Q: The target is an acetyltransferase family protein from Eubacteriales.

Target sequence: MKFEIKHFSDLTSSEVYSIARVRANVFILEQNILDEEDLDGIDLDAYHVFLKDEDIIAYCRILKPGAAYKDASIGRVLVAKEHRKKGIAEKMMIEAVKFIFEEMNENSITISAQEYVSRLYESIGFVKIGEVYDEVGIPHIKMTLVK

Starting binder: MSEYTKKNREVYELIFKELAKQKNLTAEQFLKLYSILLYAYFVEGKGTEEDIKEITKSFKKHYGV

This is the structural model for those sequences.
């Protein structure tokens, strides 16, 4: 299983198309997240992590320190519906964390995690901080990983 | 699937059909066109195939592509 990690400036137009399509299918069309724009203006300076088998079947976005939090962050985590419950998200998050620590030379990561999936992030080493809050109508909790 | 979700899926498919035809856009221009097409649909109610094609044509004229 080989994840690609590319800064936006290294994406082809075809890759941007595929990323936009899978994010729309999952967040907008499946999850009905319509109250906030999926295109939030920070894609242009982010790293895009994806697993491709003709189509993108898993994706997340790595944000540099200062974009969402003072720490680096990971968001837009998805696995295409037909590929779920196969451990792909866990493997992808491990690769993203490795990239942040080893290639970006960062020491800490902060995420806003959907609460019911927080056990996955805890198994990777993330720790919950603060209290559960609502984000786009879905319970979330802030989590950090320091190394 | 609700009628609202069914309509959004239909419009998204039309948008991505048009985006797939674009050969000479940079990645940044591609993302900007997508953002404009979404705004046109969700804010201005412009979601027909004709709307999408006209907006795309105007965008390409503006950027000389």
């Amino acid at each position: 299983m080989k994840f690609e990690i590319k800064h936006f400036s290294d994406l082809t137009s075809s890759e941007v198309y595929s990323i936009a399509r899978v994010r729309a299918n999952v967040f907008i069309l499946e999850q009905n997240i319509l109250d906030e724009e999926d295109l939030d203006g920070i894609d242009l300076d982010a790293y895009h992590v994806f697993l491709k088998d003709e189509d993108i079947i898993a994706y997340c976005r790595i944000l540099k320190p200062g974009a969402a939090y003072k720490d680096a962050s990971i968001g837009r985590v998805l696995v295409a519906k037909e590929h779920r419950k196969k451990g792909i998200a866990e493997k992808m998050m491990i690769e993203a964390v490795k990239f942040i620590f080893e290639e970006m030379n960062e020491n800490s990561i902060t995420i806003s995690a959907q609460e019911y999936v927080s056990r996955l992030y805890e198994s990777i080493g993330f720790v919950k901080i603060g209290e559960v809050y609502d984000e786009v109508g879905i319970p979330h909790i802030k989590m950090t990983l320091v190394k | 699937m609700s009628e609202y979700t069914k309509k959004n899926r239909e419009v998204y498919e039309l948008i991505f059909k048009e985006l797939a035809k674009q050969k000479n856009l940079t990645a940044e221009q591609f993302l900007k066109l997508y953002s404009i097409l979404l705004y046109a649909y969700f804010v201005e109610g412009k979601g027909t195939e004709e709307d999408i094609k006209e907006i795309t044509k105007s965008f390409k004229k503006h950027y000389g592509v």

All structures and binding effects here are computed predictions, presumably reasonable guesses, and none is a measurement.

Would L31Y leave the binder binding the target any differently from the starting design?

A: Yes, much more strongly, by prediction. Leu31, in the binder's second helix, rests against the target's Phe8, Val16 and Leu39. Tyrosine keeps those contacts, reaches the target's Asp43 and Leu44, and hydrogen-bonds to Asp43. A ring tipped with a hydroxyl seems well suited to this hydrophobic patch with an acid at its edge. This variant becomes the working design.

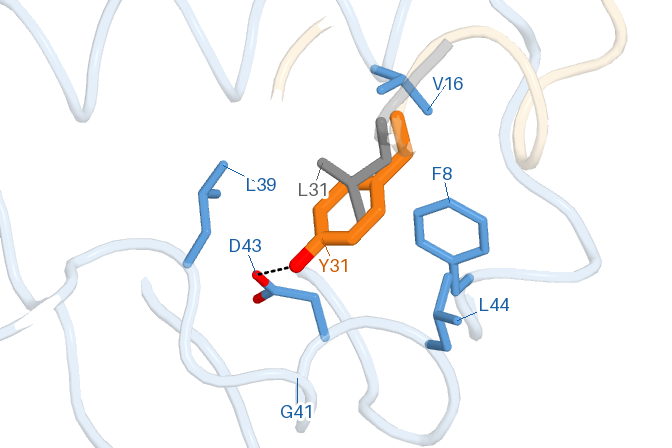
L31Y near target Phe8, Val16, Leu39, Asp43 and Leu44, with the old side chain gray, the new one orange and target residues blue. In every panel, a dashed line is a polar contact in that particular model; a bond that most other predictions lack is treated as absent in the text.

Q: Does L25K disrupt the binder's association with the target?

A: Yes, predicted association is severely disrupted. In the loop between the binder's helices, Lys25 keeps the backbone hydrogen bond that leucine makes to target Ser13. However, binder Ala27 loses its own backbone bond to that serine, and binder Phe30 loses contact with target Tyr17. Leucine may help shape the loop and position these neighbors, and it stays.

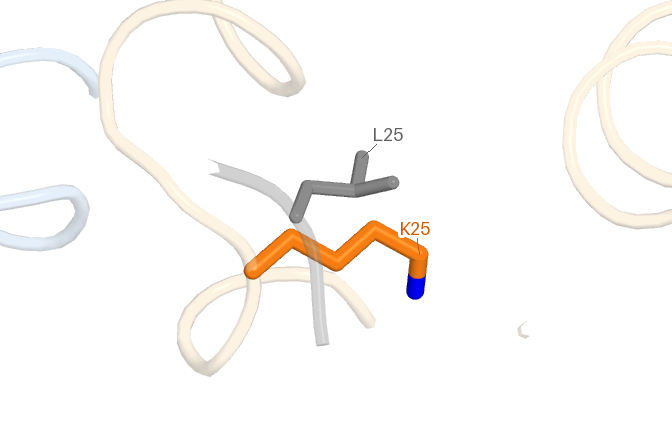
L25K, with no target residue near enough to be drawn.

Q: Any binding benefit from Y31F?

A: None. It is a large predicted liability. Phenylalanine lacks only the hydroxyl through which binder Tyr31 bonds to target Asp43, yet the binder can no longer be placed reliably on the target. That suggests the hydroxyl matters, though there are no trustworthy new contacts to inspect. The tyrosine is kept.

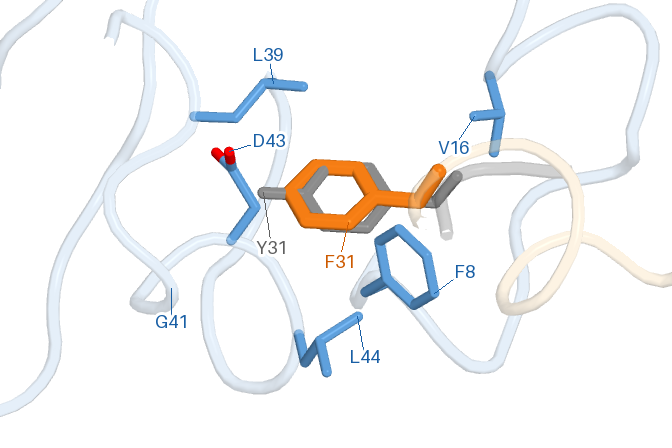
Y31F beside target Phe8, Val16, Leu39, Asp43 and Leu44.

Q: Would Y12L make the binder bind any differently from the working design?

A: Yes, it is predicted to bind more strongly. Tyr12, in the binder's first helix, lies against target Ala24, Ile28 and Leu29. Leucine keeps the last two, and binder Phe42 gains a contact with target Ile28. A smaller hydrophobic side chain may let the helices settle more comfortably on this nonpolar surface. Y12L joins the working design.

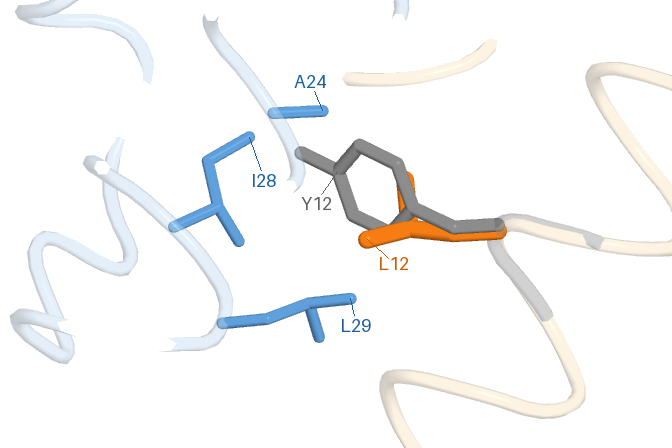
Y12L beside target Ala24, Ile28 and Leu29.

Q: Do R9K and L12K together disrupt association?

A: Yes, modelled association suffers badly. In the working design, Arg9 and Leu12 both touch target Leu29, and the binder's leucine also meets target Ile28. With both lysines, no dependable binding arrangement emerges. A charge replacing leucine on a hydrophobic surface is a plausible cause, but the pair does not separate the two mutations. Neither is kept.

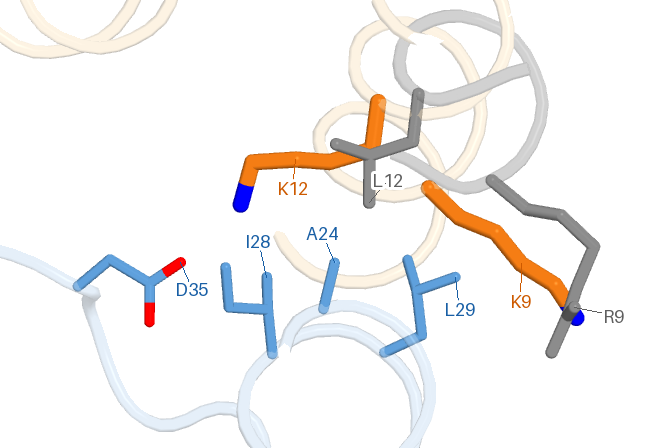
R9K and L12K near target Ala24, Ile28, Leu29 and Asp35.

Q: Is there any binding benefit from A27S with Y31N?

A: None. The pair is predicted to do great harm, and it leaves the binder's placement uncertain. Beforehand, binder Ala27 makes a backbone hydrogen bond to target Ser13, while binder Tyr31 contacts target Phe8, Leu39, Asp43 and Leu44. Asparagine is probably too short and polar to replace that ring, although the serine may contribute. Both are dropped.

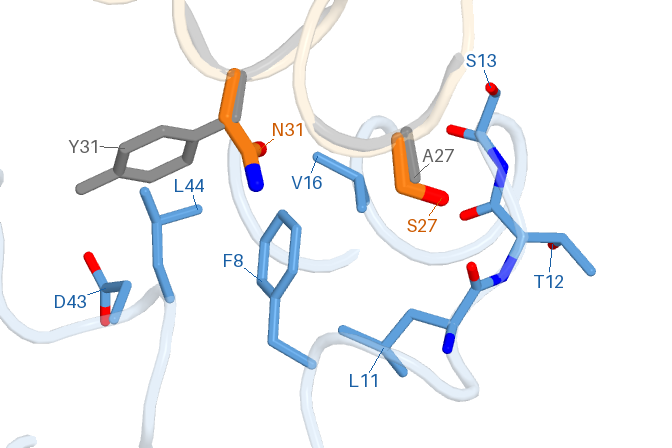
A27S and Y31N laid onto the earlier design's pose, near target Phe8, Thr12, Ser13, Val16, Asp43 and Leu44.

Q: Would Y4R with F30M change how the binder holds the target?

A: Yes, the predicted hold is stronger. Early in the binder's first helix, Tyr4 lies against target Leu34, which arginine only grazes. In the second helix, Phe30 touches target Val16 and Tyr17, whereas methionine touches target Ser13 and Val16. Binder Phe16 gains a backbone hydrogen bond to target Tyr17, and binder Ala27 loses its bond to target Ser13. Flexible methionine may ease the fit, but neither mutation can be credited alone. Both enter the working design.

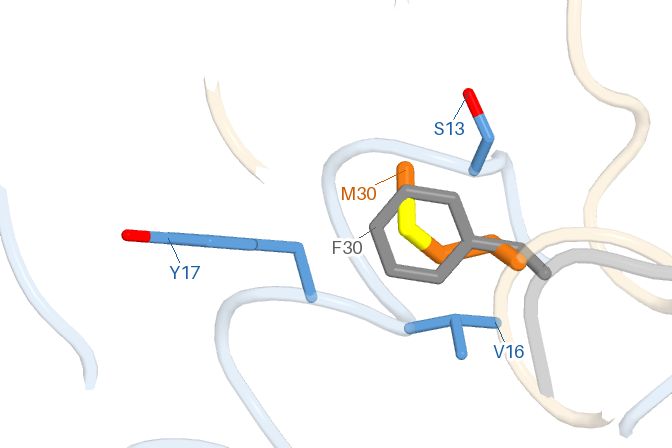
F30M beside target Ser13, Val16 and Tyr17.

Q: Does combining I15M and F16R disrupt association?

A: Yes, association is predicted to weaken. Both sit in the binder's first helix, where position 15 has no lasting target contact with either side chain. Binder Phe16 spreads across target Tyr17, Ala20, Arg21 and Ala24. Arginine hydrogen-bonds to target Asn25 and the backbone of target Arg21, but gives up both alanines and brings two positive charges close together. Binder Leu12 and Ala20 also lose contacts. Poorer packing and repulsion probably outweigh the new bonds, and the pair is set aside.

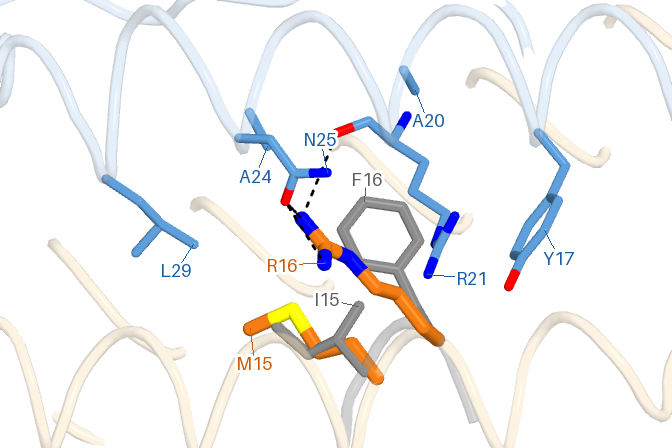
I15M and F16R with target Tyr17, Ala20, Arg21, Ala24 and Asn25.

Q: Any gain in binding from A27F?

A: None. It carries a heavy predicted cost. Ala27, near the start of the binder's second helix, sits against target Thr12. With phenylalanine, the complex has no convincing geometry. The ring may simply be too bulky for this close approach, so alanine stays.

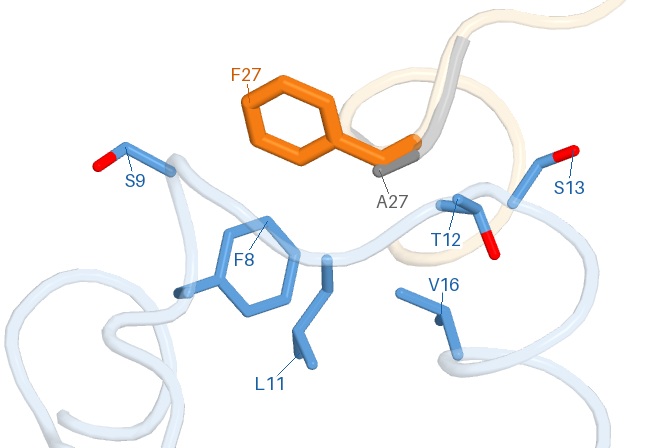
A27F laid onto the earlier design's pose, near target Phe8, Leu11, Thr12 and Ser13.

Q: Would T5E with A20P leave binding any different?

A: No, essentially no different in the prediction. In the binder's first helix, Thr5 brushes target Leu29 and Asn32, and glutamate brushes only the asparagine. Binder Pro20 keeps alanine's contact with target Tyr17. Proline often strains a helix, but no net penalty shows here. The working design is unchanged.

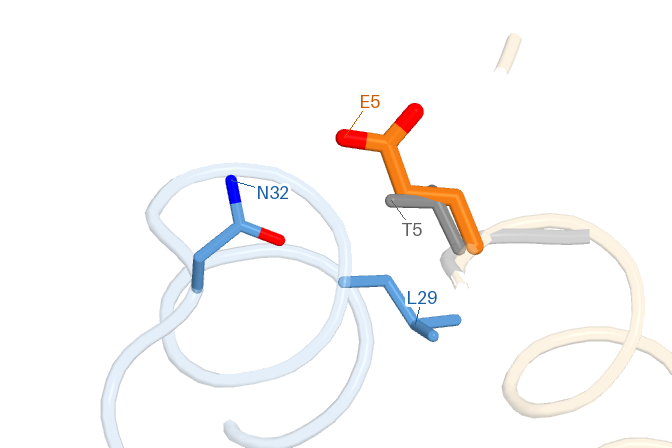
T5E near target Leu29 and Asn32.

Q: Does T5E alone disrupt association?

A: No, computed association is unaffected. Glutamate again trades threonine's faint contacts for a light touch on target Asn32. The position seems too peripheral for this charge to matter, and the mutation is not adopted.

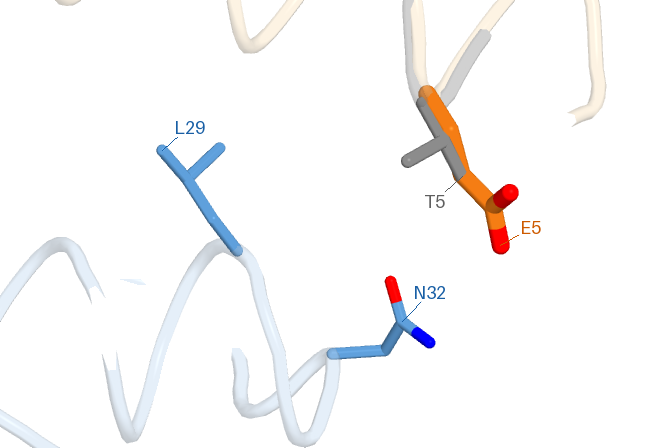
T5E with target Leu29 and Asn32 alongside.

Q: Any binding benefit from R4V?

A: No benefit and no harm is predicted. Binder Arg4 only skims target Leu34, and valine makes no consistent contact, so there is little to lose. This hints that the earlier gain with F30M does not depend on arginine specifically. The working design keeps Arg4.

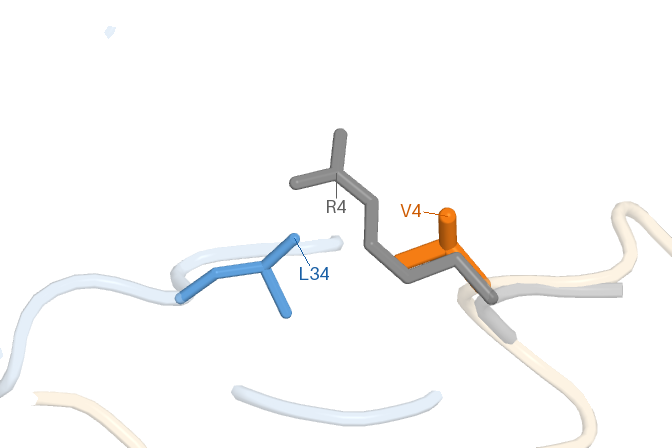
R4V near target Leu34.

Q: Would L19Q with M30K make the binder bind any differently?

A: Yes, far more weakly, as modelled. In the binder's first helix, Gln19 retains leucine's contact with target Tyr17. Binder Lys30 still touches target Ser13 but loses methionine's contact with target Val16. Binder Tyr31 picks up contacts with target Gly41, which do not compensate. Making two hydrophobic positions polar is the likely problem, with each one's share unknown. Neither mutation is carried forward.

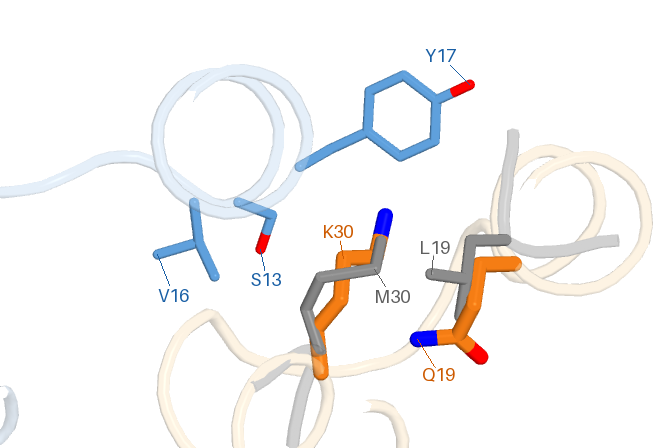
L19Q and M30K beside target Ser13, Val16 and Tyr17.

Q: Do K23F and Y34F disrupt the association?

A: No, it is expected to stay about the same. Lys23, in the binder's loop, has no stable target contact, while phenylalanine meets target Ser14 and Tyr17 and makes a backbone hydrogen bond to target Ser13. In the binder's second helix, Phe34 covers target Ala20 and Leu39 just as tyrosine does, so that hydroxyl looks dispensable. Binder Ala27, Met30 and Tyr31 gain contacts too, and it is unclear why these additions bring no advantage. Neither mutation is kept.

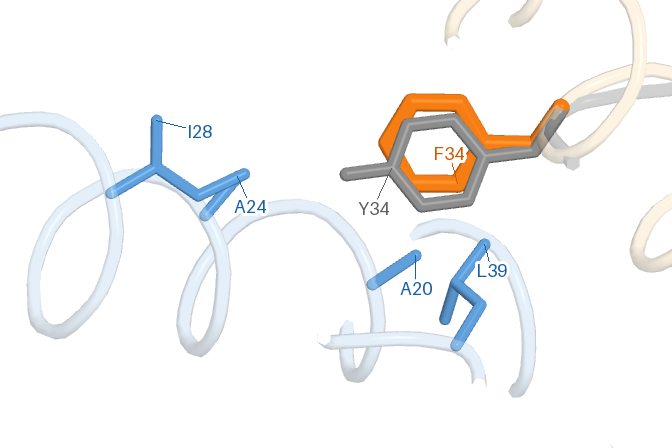
Y34F near target Ala20, Ala24, Ile28 and Leu39.

Q: Any benefit from K23F paired with F42Q?

A: Neither benefit nor harm, by prediction. Binder Phe23 makes the same new contacts, while Gln42 in the second helix gives up phenylalanine's contact with target Leu34. Binder Ala27 gains target Phe8, but binder Phe16 loses its backbone bond to target Tyr17, and binder Leu38 parts from target Leu39. Gains and losses may cancel, or all may be minor. The working design stays as it is.

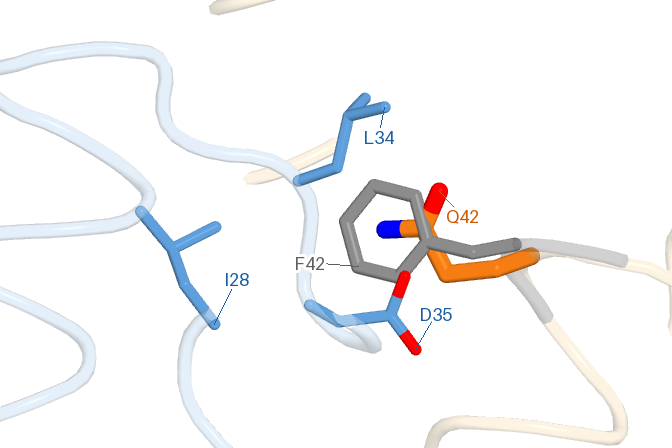
F42Q near target Ile28, Leu34 and Asp35.

Q: Would L38I leave the binder binding any differently?

A: No, predicted binding is essentially the same. Leu38, in the binder's second helix, contacts target Ile28 and Leu39, while isoleucine contacts target Asp35 and Leu39. These similarly sized hydrophobic side chains appear interchangeable here, and leucine remains.

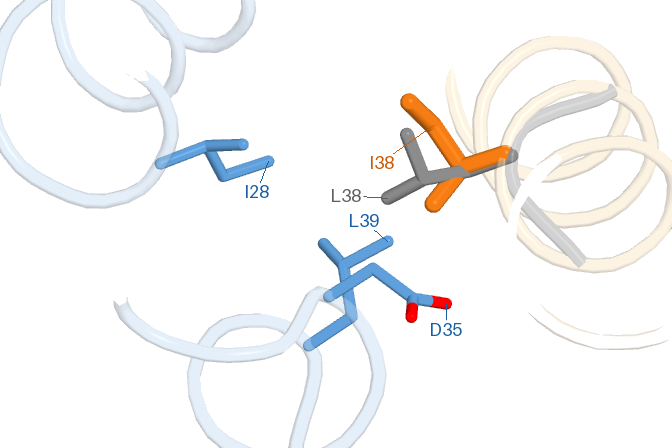
L38I beside target Ile28, Asp35 and Leu39.

Q: Does Y31F disrupt association now that the working design also carries Y4R, Y12L and F30M?

A: Yes, predicted association is severely disrupted again. This time the new contacts are visible: phenylalanine still meets target Phe8, Val16, Leu39, Asp43 and Leu44, but cannot hydrogen-bond to the aspartate. Binder Phe16 also loses its backbone bond to target Tyr17. With the ring's packing preserved, the missing hydroxyl bond is the likeliest cause. Tyrosine stays.

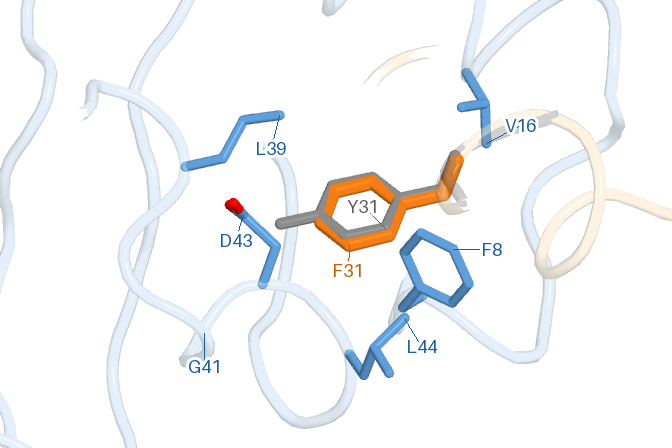
Y31F among target Phe8, Val16, Leu39, Gly41, Asp43 and Leu44.

Q: Any binding benefit from L12R?

A: None. It is a major predicted liability. Binder Leu12 contacts target Ile28 and Leu29. Arginine keeps the first, loses the second and forms a salt bridge with target Asp35, while binder Phe16 loses its backbone bond to target Tyr17. The salt bridge apparently cannot repay the cost of putting a charge on this hydrophobic patch, which fits the earlier variant containing L12K. Leucine is retained.

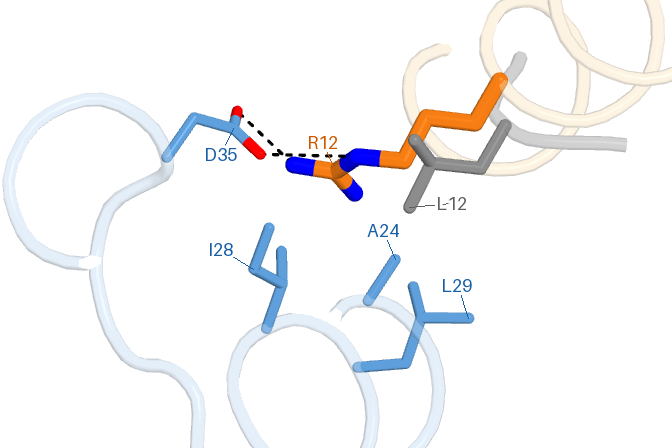
L12R near target Ala24, Ile28, Leu29 and Asp35.

Q: Would E28T make any difference to binding?

A: No, essentially none is predicted. At position 28 in the binder's second helix, glutamate and threonine both make only glancing contact with target Phe8, so little seems to depend on the choice. The mutation is not adopted.

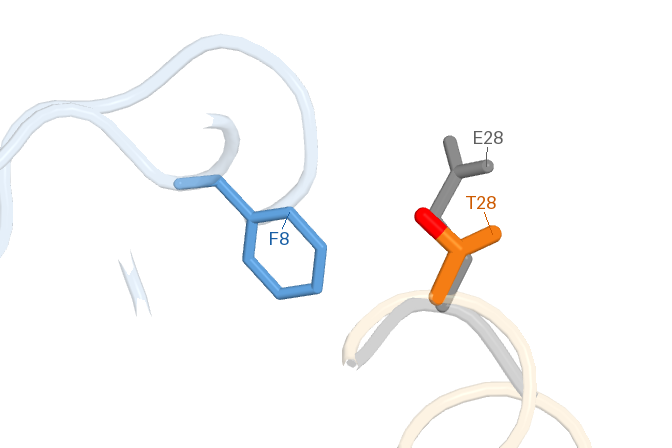
E28T near target Phe8.

Q: Which design comes out best overall?

A: The working design carrying Y4R, Y12L, F30M and L31Y. It is predicted to bind far better than the start, and its interface is modelled with confidence.

Its sequence: MSERTKKNREVLELIFKELAKQKNLTAEQMYKLYSILLYAYFVEGKGTEEDIKEITKSFKKHYGV

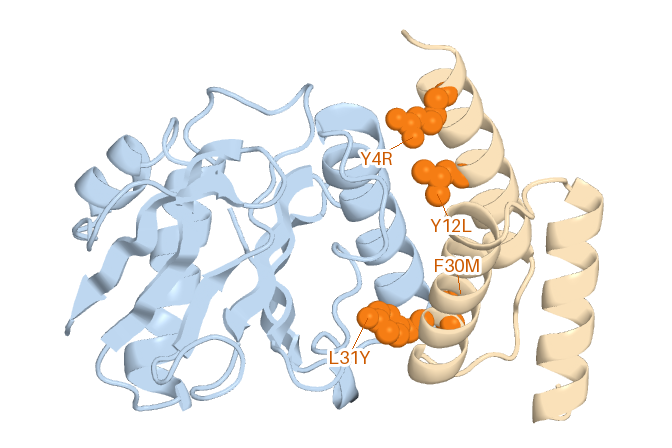
The whole final complex, with the target pale blue, the binder pale orange and the side chains that differ from the start as orange spheres.

Q: What does this target want from a binder?

A: The predictions favor a mostly hydrophobic face with a well-placed polar anchor. The clearest preference is tyrosine at binder position 31, with its ring against target Phe8, Val16, Leu39 and Leu44 and its hydroxyl bonded to target Asp43. They also favor leucine at binder position 12 against target Ile28 and Leu29, leucine at 25 in the loop, and a small residue such as alanine at 27. Paired mutations give less direct support for binder Phe16 and Leu19 around target Tyr17, and for binder Met30 against target Val16.

Binder Tyr34 and Leu38 cover target Leu39 and appear to accept similar hydrophobic side chains. Binder Arg9 rests on target Leu29 and binder Glu13 forms a salt bridge with target Arg21, though no variant isolates either. The peripheral binder positions 4, 5 and 28 show room for variation.

The predictions argue against removing the hydroxyl at binder position 31, adding a bulky ring at 27, or placing a positive charge at 12 or 25, and probably at 16 or 30. In these models, a new hydrogen bond or salt bridge is a poor trade when it costs hydrophobic packing.